# Reading a minibinder interface on a DUF523 protein

A leucine sits on a target helix with aspartates close on either side, placing a hydrophobic side chain amid negative charge. It belongs to a DUF523 domain-containing protein from Pleomorphochaeta sp., and our binder is a 73-residue miniprotein with two helices.

Target sequence: MNILISRCLLGFPCRYDGKAFKKESLNELINTYKNVHNFIAVCPEVESGMEVPRLPCEIVNDKVLNTAGEDKTEFFNKGARIACNKAKANNIKLAILKSNSPSCGVNFIYDGSFTNKIVEGSGITVRELTKLGVLVVTENDLDLIHDFLKSDLTIE

Starting binder: MSLEEILKMVEENYRFLDKLYKRQKKRLKKEEKSSKKNKKSIKKIRKYMKSLKRSMKSFRRQIRTLERAIKKQ

Here is the predicted structure of the unmutated complex.
């Protein structure tokens, strides 16, 4: 099966600050299943043409702004389209995306004040993948990821 | 993708989540009846059930939205 995953969760240094994400339990889970499932990487922000490193962004109302007040909404929309095209092309039913990001945050995102405050909401890419019926989870949903990858799930 | 194809996937994912939720509910009941009373395990199961329920609510709303859109066709 094909699984969509944020590139930084695979250990690539593509976050806005140039760092990778490290979580040993996630790495172990991925390694367990990489010979049975195909993990397809996506970084919506980098693939849309944004640099690494780059100024951090937060969702402000219906736009995505960086700390300099620049409107980056179109980059995020383009990144979401790229992710959705990968999802359609690969019959993606599960996406594992990095929590809290303006592109990939699931259930929780930063509130647009640039003060590390979190509110309920979804990142731009998450919203678009969800419209396709994709189950979207984060690195914090290890039990669900395991159950999905191990399960006798029959997808029609 | 057609709206009908999307609805089918959303329904399959909802059904999967519902099956998992019911499994965790049984597991919780068994842990709560155990004389050795593993508080850490109970807390973990409850957290997982809460996460599953949140996802199920989201899919249920999407099913309603898709069903309305399909009727409109």
């Amino acid at each position: 099966m094909n699984i969509l995953i944020s590139r930084c969760l695979l250990g690539f240094p593509c976050r806005y600050d140039g760092k990778a994400f490290k979580k040993e339990s996630l790495n172990e889970l991925i390694n367990t299943y990489k010979n049975v499932h195909n993990f397809i990487a996506v970084c919506p922000e980098v693939e849309s043409g944004m640099e690494v490193p780059r100024l951090p962004c937060e969702i402000v109302n219906d736009k995505v702004l960086n700390t300099a007040g620049e409107d980056k909404t179109e980059f995020f929309n383009k990144g979401a389209r790229i992710a959705c095209n990968k999802a359609k092309a690969n019959n993606i039913k599960l996406a594992i995306l990095k929590s809290n990001s303006p592109s990939c945050g699931v259930n929780f995102i930063y509130d647009g004040s640039f003060t590390n405050k979190i509110v309920e909401g979804s990142g731009i890419t998450v919203r678009e993948l969800t419209k396709l019926g994709v189950l979207v989870v984060t690195e914090n949903d290890l039990d669900l990821i395991h159950d999905f990858l191990k399960s006798d799930l029959t997808i029609e | 993708m057609s709206l009908e194809e999307i609805l089918k996937m959303v329904e399959e994912n909802y059904r999967f989540l519902d099956k998992l939720y019911k499994r965790q509910k049984k597991r919780l009941k068994k842990e709560e009846k155990s004389s050795k009373k593993n508080k850490k395990s109970i807390k973990k199961i409850r957290k997982y059930m809460k996460s599953l329920k949140r996802s199920m609510k989201s899919f249920r709303r999407q099913i309603r939205t898709l069903e309305r859109a399909i009727k409109k066709q």

That leucine is target L144, and its neighbors are D143 and D147. Binder helix 2 lies against this cluster, while helix 1 runs from target L132 and G133 toward F148 and S151. Mutations are always in the binder, and each variant is built on the best design so far. All structures and outcomes here are model predictions, and none has been checked by experiment.

## 1. Position 48

We begin with Y to F at position 48. On helix 2, Y48 rests against target D143 and L144 and hydrogen bonds to D147 and the backbone of D143. The predicted consequence is impaired binding.

The variant cannot be placed reliably on the target. Phenylalanine keeps the ring but lacks the hydroxyl, which suggests that hydrogen bonding matters at this acidic patch.

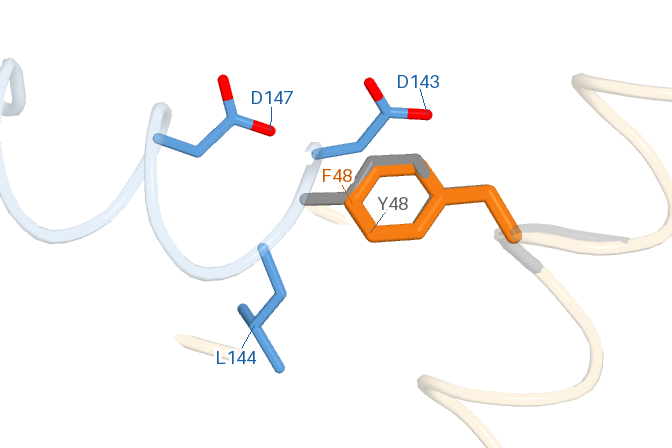
Y to F at position 48, overlaid on the earlier pose near D143, L144 and D147, with the old side chain gray, the new one orange and target residues blue. Only one of the repeated predictions is pictured each time, with dashes for its possible hydrogen bonds; a bond that most other predictions lack is treated as absent in the text.

## 2. Position 16

Next comes F to M at position 16, on helix 1, where the ring touches target L144, D147, F148 and S151. Think of this as a neutral mutation for predicted binding.

M16 keeps only the contacts with F148 and S151. A flexible hydrophobic chain apparently serves about as well as a ring. We keep F16.

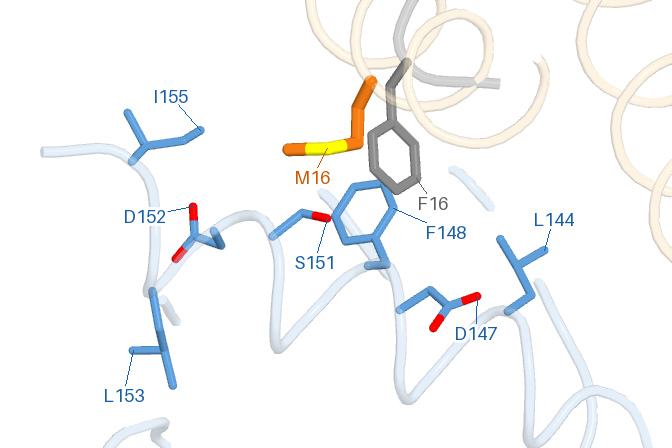
F to M at position 16, with target residues including L144, D147, F148 and S151.

## 3. Positions 9, 21, 48 and 65

This variant combines M to I at position 9, Y to F at 21, Y to H at 48 and T to E at 65. M9 lies against target G133 and V134, Y48 bonds to the acidic patch, and Y21 and T65 have no lasting contact. Relative to the best design so far, predicted binding deteriorates.

No dependable complex emerges. Losing Y48 is a plausible cause, given variant 1, but the mutations cannot be separated.

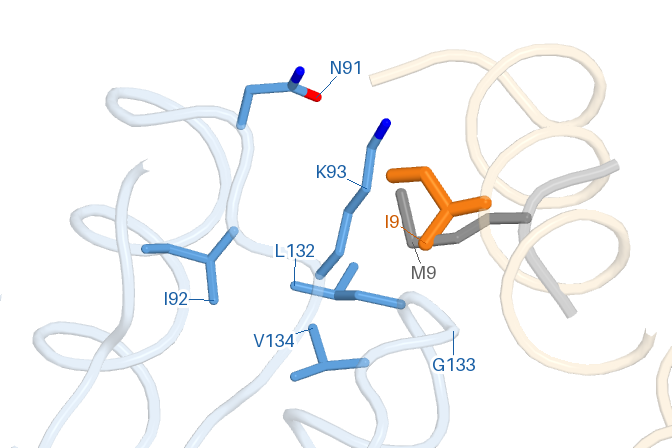
M to I at position 9, near target K93, G133 and V134.

## 4. Position 44

Consider K to V at position 44, on helix 2, where the lysine forms a salt bridge with target D143. With valine introduced, the computed affinity falls sharply.

The binding geometry becomes uncertain. Valine is short and uncharged, so it cannot pair with D143, and its branching is less favorable in a helix. Either could contribute.

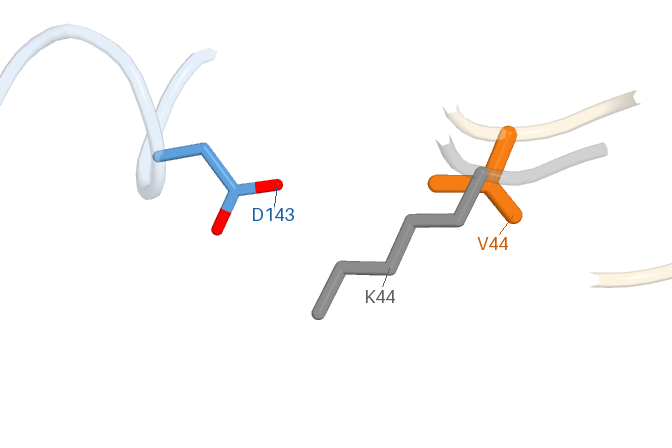
K to V at position 44, beside target D143.

## 5. Positions 8, 13, 44 and 52

Here we make K to R at position 8, N to K at 13, K to R at 44 and L to Y at 52. K8 has no regular partner. N13 hydrogen bonds to the backbone of target G133, K44 pairs with D143, and L52 touches L144. Affinity is estimated to be far lower than that of the best design so far.

The model finds no convincing placement. Several interface positions change together, so none can be blamed alone.

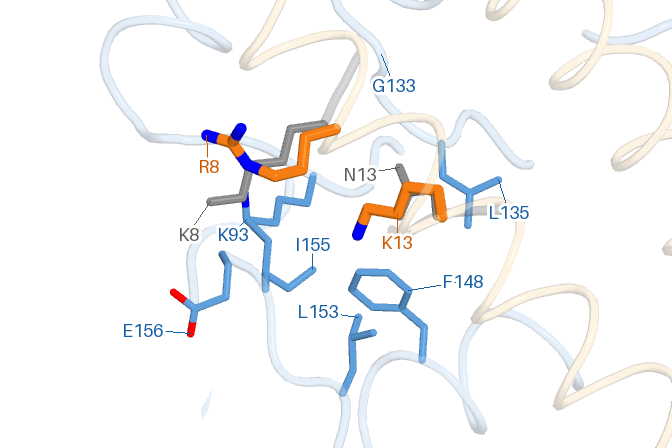
N to K at position 13 and K to R at 8, overlaid on the earlier pose near target K93, G133, L135 and F148.

## 6. Position 16

Now take F to Y at position 16, adding a hydroxyl to the ring that meets target L144, D147, F148 and S151. With tyrosine in place, predicted binding is weaker.

The pose is no longer well defined. Since methionine is tolerated, the trouble may be the added polar tip, which needs both room and a hydrogen-bond partner.

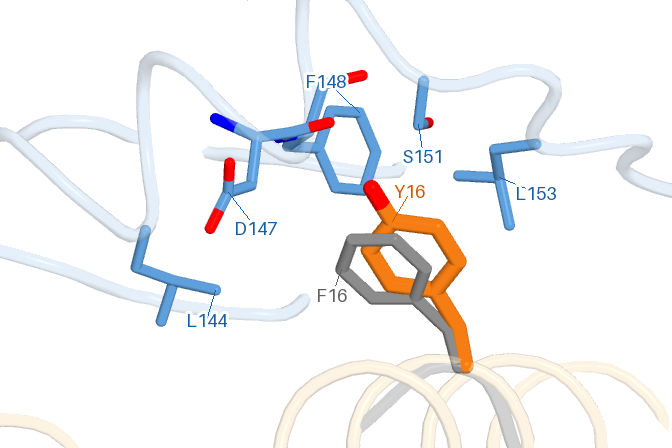
F to Y at position 16, overlaid on the earlier pose near target L144, D147, F148 and S151.

## 7. Positions 8, 12, 16 and 48

The mutations are K to R at position 8, E to T at 12, F to P at 16 and Y to R at 48. K8 and E12 make no consistent contact, whereas F16 and Y48 both reach target L144 and D147. What follows is a large predicted impairment.

No reliable arrangement is found. Proline may distort the middle of helix 1 just as the Y48 contacts are removed, though neither effect is isolated.

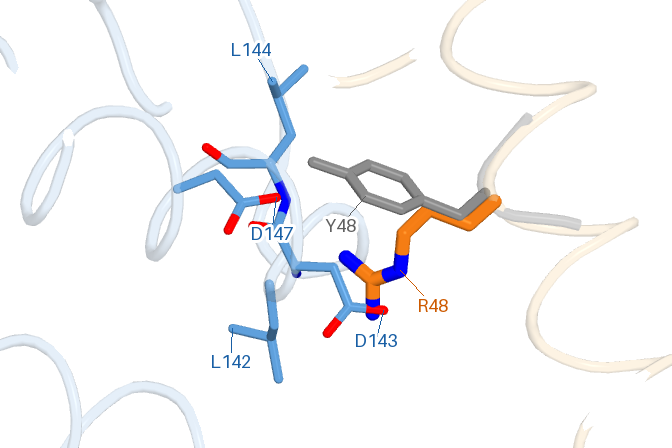
Y to R at position 48, overlaid on the earlier pose near target D143, L144 and D147.

## 8. Position 20

We try L to H at position 20, on helix 1, where the leucine leans on target D147. Think of this as a downgrade to predicted binding.

The model cannot settle on a complex. Perhaps the rigid, polar ring fits this spot less readily than an aliphatic chain. The starting sequence remains the best design so far.

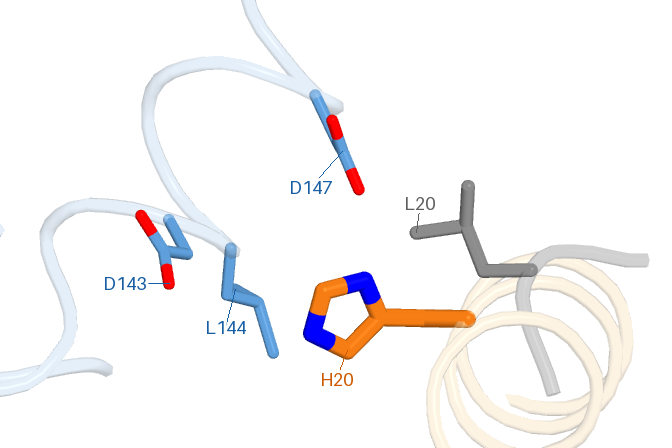
L to H at position 20, near target D143, L144 and D147.

## 9. Position 55

The mutation is S to Y at position 55, on helix 2, where the serine has no persistent target contact. Relative to the best design so far, predicted binding improves greatly.

Y55 lies against target V106, V137, D141 and L144 and hydrogen bonds to D141. Elsewhere, binder R54 gains target F108, while binder L17 loses L135. The ring probably covers hydrophobic surface that serine cannot reach, with its hydroxyl finding an acidic partner. We carry Y55 forward.

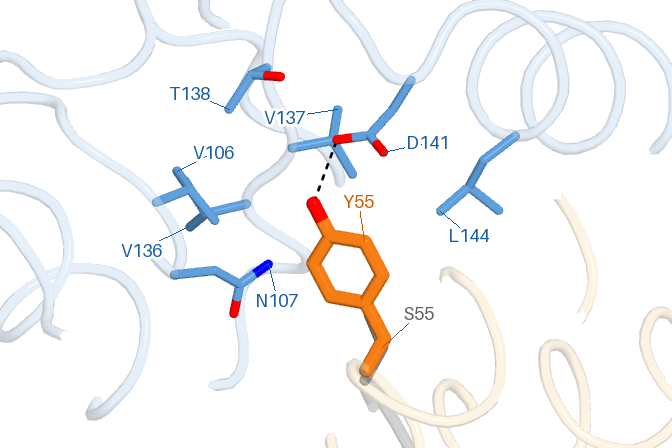
S to Y at position 55, with target residues including V106, V137, D141 and L144.

## 10. Positions 17, 52, 54 and 55

This variant has L to I at position 17, L to K at 52, R to K at 54 and Y to K at 55. L17 and L52 touch target L144, R54 meets N107 and F108, and Y55 spans V106, V137, D141 and L144. With these introduced, the computed affinity falls.

I17 and K52 only graze L144, and K55 only brushes V136. Binder Y48 also loses its hold on D143. K54 gains a salt bridge with target E120, and binder F16 and L20 reach L144, but these gains seem not to repay the lost packing.

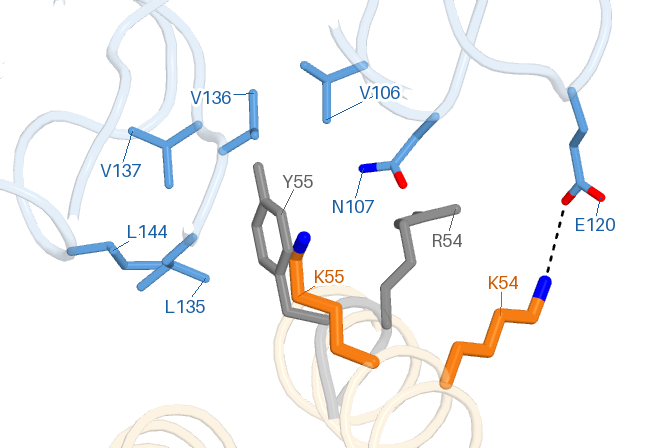
Y to K at position 55 and R to K at 54, near target V106, N107, E120 and V136.

## 11. Position 67

Consider E to R at position 67, a helix 2 residue with no regular target partner. The variant's affinity is estimated to be higher than that of the best design so far.

R67 has no steady partner either, and binder R54 loses target F108, so the contacts do not explain the gain. We carry R67 forward with Y55.

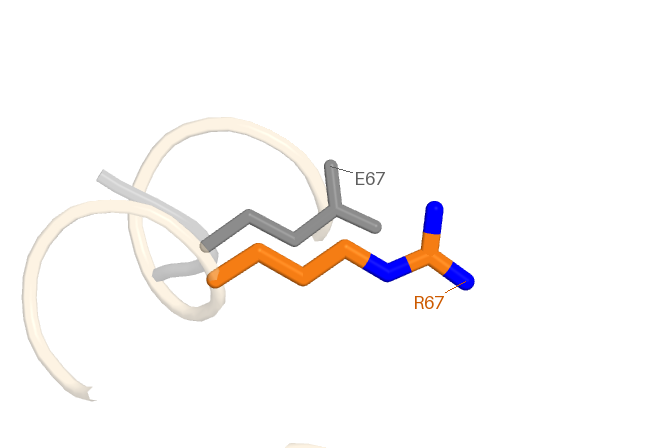
E to R at position 67, with no target residue close enough to be drawn.

## 12. Positions 6, 9, 16 and 55

We combine I to M at position 6, M to T at 9, F to Y at 16 and Y to L at 55. I6 touches target L132, M9 meets K93, G133 and V134, F16 meets F148 and S151, and Y55 bonds to D141. With these in place, predicted binding is much weaker.

No trustworthy pose results. Y16 is unfavorable alone, and L55 cannot make the hydrogen bond, so both are suspects.

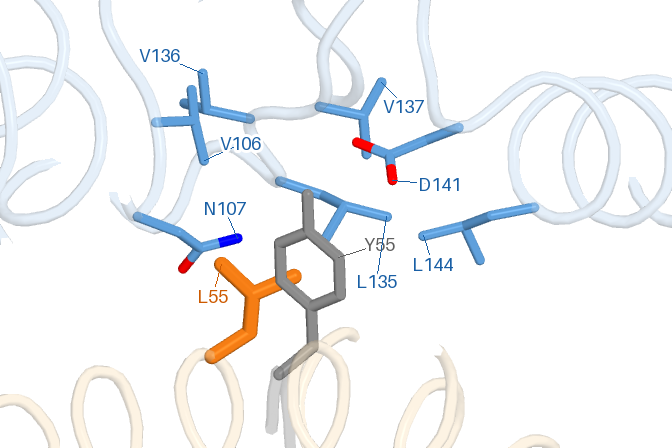
Y to L at position 55, near target V106, V137, D141 and L144.

## 13. Position 16

The binder is changed by F to L at position 16, where the ring now contacts target F148 and S151. The prediction is essentially no net effect on binding.

L16 retains only F148. Binder E12 gains a salt bridge with target K93, while M9 loses V134 and Y48 loses a backbone hydrogen bond to L144. As with methionine, a nonpolar side chain seems sufficient. F16 stays.

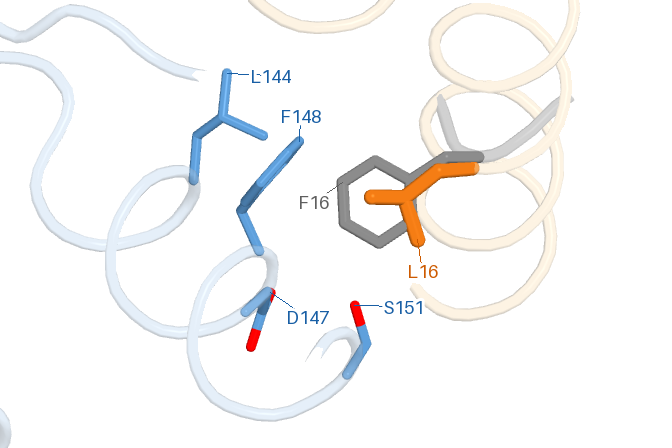
F to L at position 16, near target L144, D147, F148 and S151.

## 14. Positions 1, 12, 17 and 44

Take M to Q at position 1, E to R at 12, L to N at 17 and K to R at 44. M1 skims target L132, E12 has no stable partner, L17 rests on L144, and K44 now only grazes D143. Think of this set as a major downgrade to predicted binding.

Q1 hydrogen bonds to target K88 and R12 brushes N91, but N17 and R44 hold no contact. Binder M9 also loses K93 and V134. Removing hydrophobic cover from L144 may contribute, as may putting a positive charge near target K93.

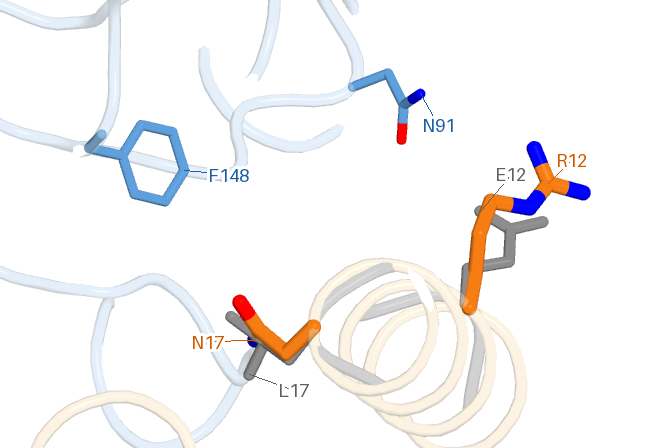
E to R at position 12 and L to N at 17, with the old binder overlaid on the new pose near target N91 and F148.

## 15. Positions 6, 48, 54 and 55

Here the mutations are I to V at position 6, Y to W at 48, R to L at 54 and Y to H at 55. I6 touches target L132 and R54 touches N107, while the tyrosines both contact L144 and bond to nearby aspartates. Relative to the best design so far, predicted binding deteriorates severely.

The binder's placement is unresolved. The rings at 48 and 55 remain aromatic but lose their hydroxyls and change shape, which probably matters, though the other mutations could share the blame.

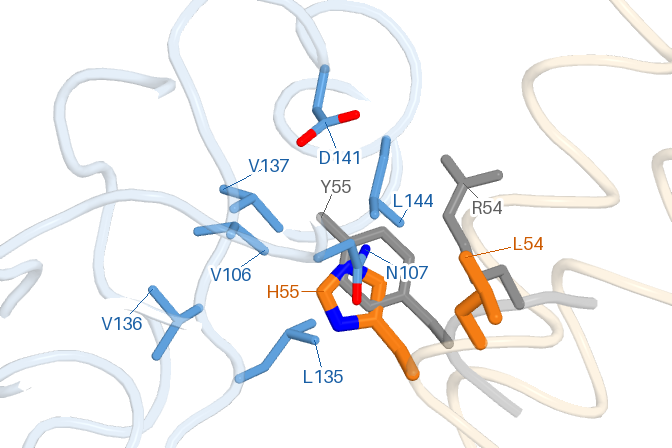
Y to H at position 55 and R to L at 54, near target N107, V137, D141 and L144.

## 16. Position 52

We try L to Y at position 52 alone, on helix 2, where the leucine now makes only light contact with target L144. With tyrosine introduced, the computed affinity falls steeply.

Y52 sits more fully against L144, and binder F16 gains L135, L144 and D147. However, F16 loses S151, M9 loses V134, and Y48 loses its hydrogen bond to the D143 backbone. The bulky ring may shift its neighbors, so a fuller local contact need not mean a better interface.

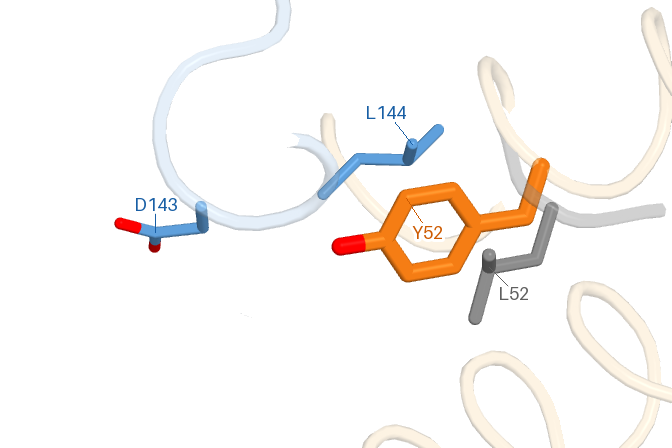
L to Y at position 52, beside target D143 and L144.

## 17. Position 20

Consider L to R at position 20, where the leucine contacts target D147. Affinity is estimated to be close to that of the best design so far.

R20 keeps that contact and adds a salt bridge to D147. Binder F16 gains L144 and D147, while Y48 loses its backbone bond to L144. Unlike histidine, arginine has a flexible aliphatic stem that may stand in for leucine, and the cost of shedding water may offset its charge pairing. We keep L20.

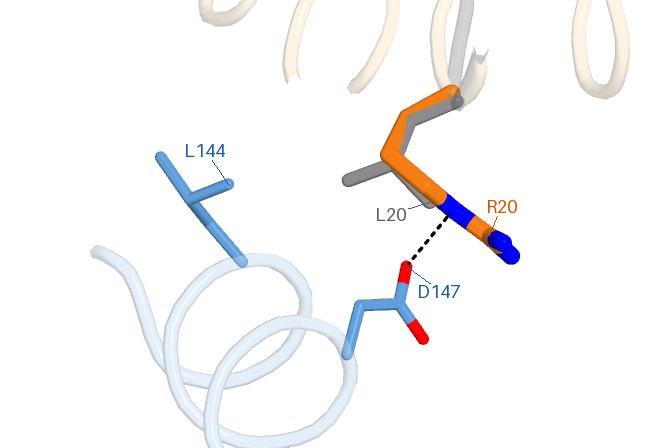
L to R at position 20, beside target L144 and D147.

## 18. Positions 9, 10, 26 and 40

This variant makes M to L at position 9, V to P at 10, K to R at 26 and K to A at 40. M9 lies against target K93, G133 and V134, V10 just reaches G133, and neither lysine has a lasting contact. With these in place, predicted binding is stronger.

L9 keeps the methionine's partners and P10 settles against G133, while R26 and A40 remain unengaged. Binder E12 gains a salt bridge with target K93, N13 adds a hydrogen bond to the K93 backbone, and I6 loses L132. Helix 1 may be seated better, but no single mutation can take the credit. All are carried forward.

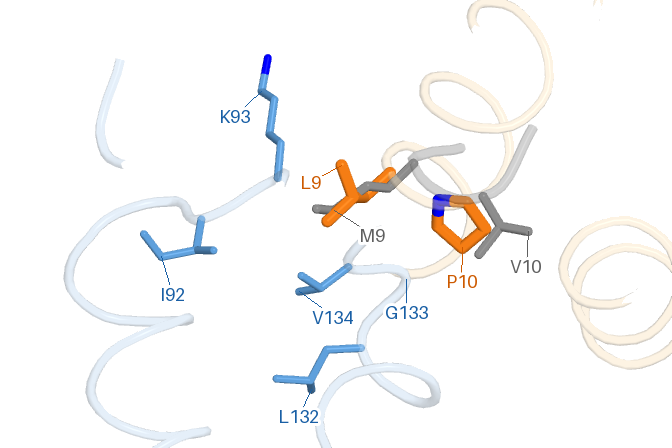
M to L at position 9 and V to P at 10, near target K93, L132, G133 and V134.

## What this target wants from a binder

The best design overall is variant 18, which carries L9, P10, R26, A40, Y55 and R67. It is predicted to bind far better than the start, with a confidently modelled interface.

Final binder: MSLEEILKLPEENYRFLDKLYKRQKRRLKKEEKSSKKNKASIKKIRKYMKSLKRYMKSFRRQIRTLRRAIKKQ

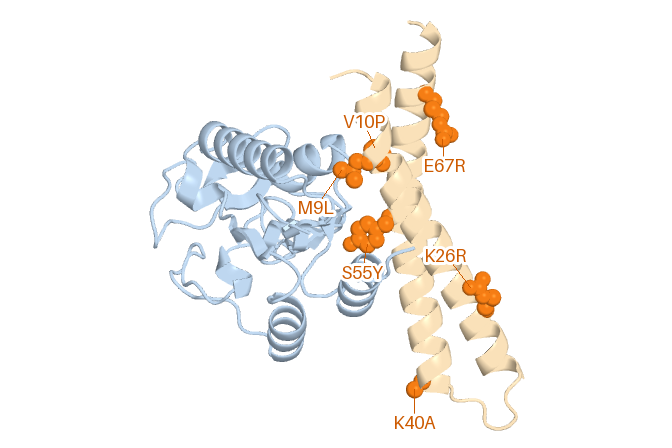
The final complex, with the target pale blue, the binder pale orange and side chains that differ from the start shown as orange spheres.

The predictions favor tyrosines at binder positions 48 and 55, both against target L144. Y48 hydrogen bonds to D147 and the nearby backbone, while Y55 bonds to D141 and covers L135 and V137. Binder L17, L52 and F59 extend the hydrophobic contact around target L135 and L144.

On helix 1, the predictions favor a nonpolar side chain at position 16 facing target F148, with F, M and L about equal. Position 20 accepts L or R against D147. Binder L9, P10, E12 and N13 engage the target loops at K93 and G133, although their separate contributions are unknown. The same caution applies to binder R54 at target N107, and to Q62, which bonds to the backbone of T130 and K131.

The models disfavor phenylalanine at 48, tyrosine at 16 or 52, histidine at 20 and valine in place of K44. They favor hydrophobic cover around L144, with hydroxyls placed where an aspartate or the backbone can receive them.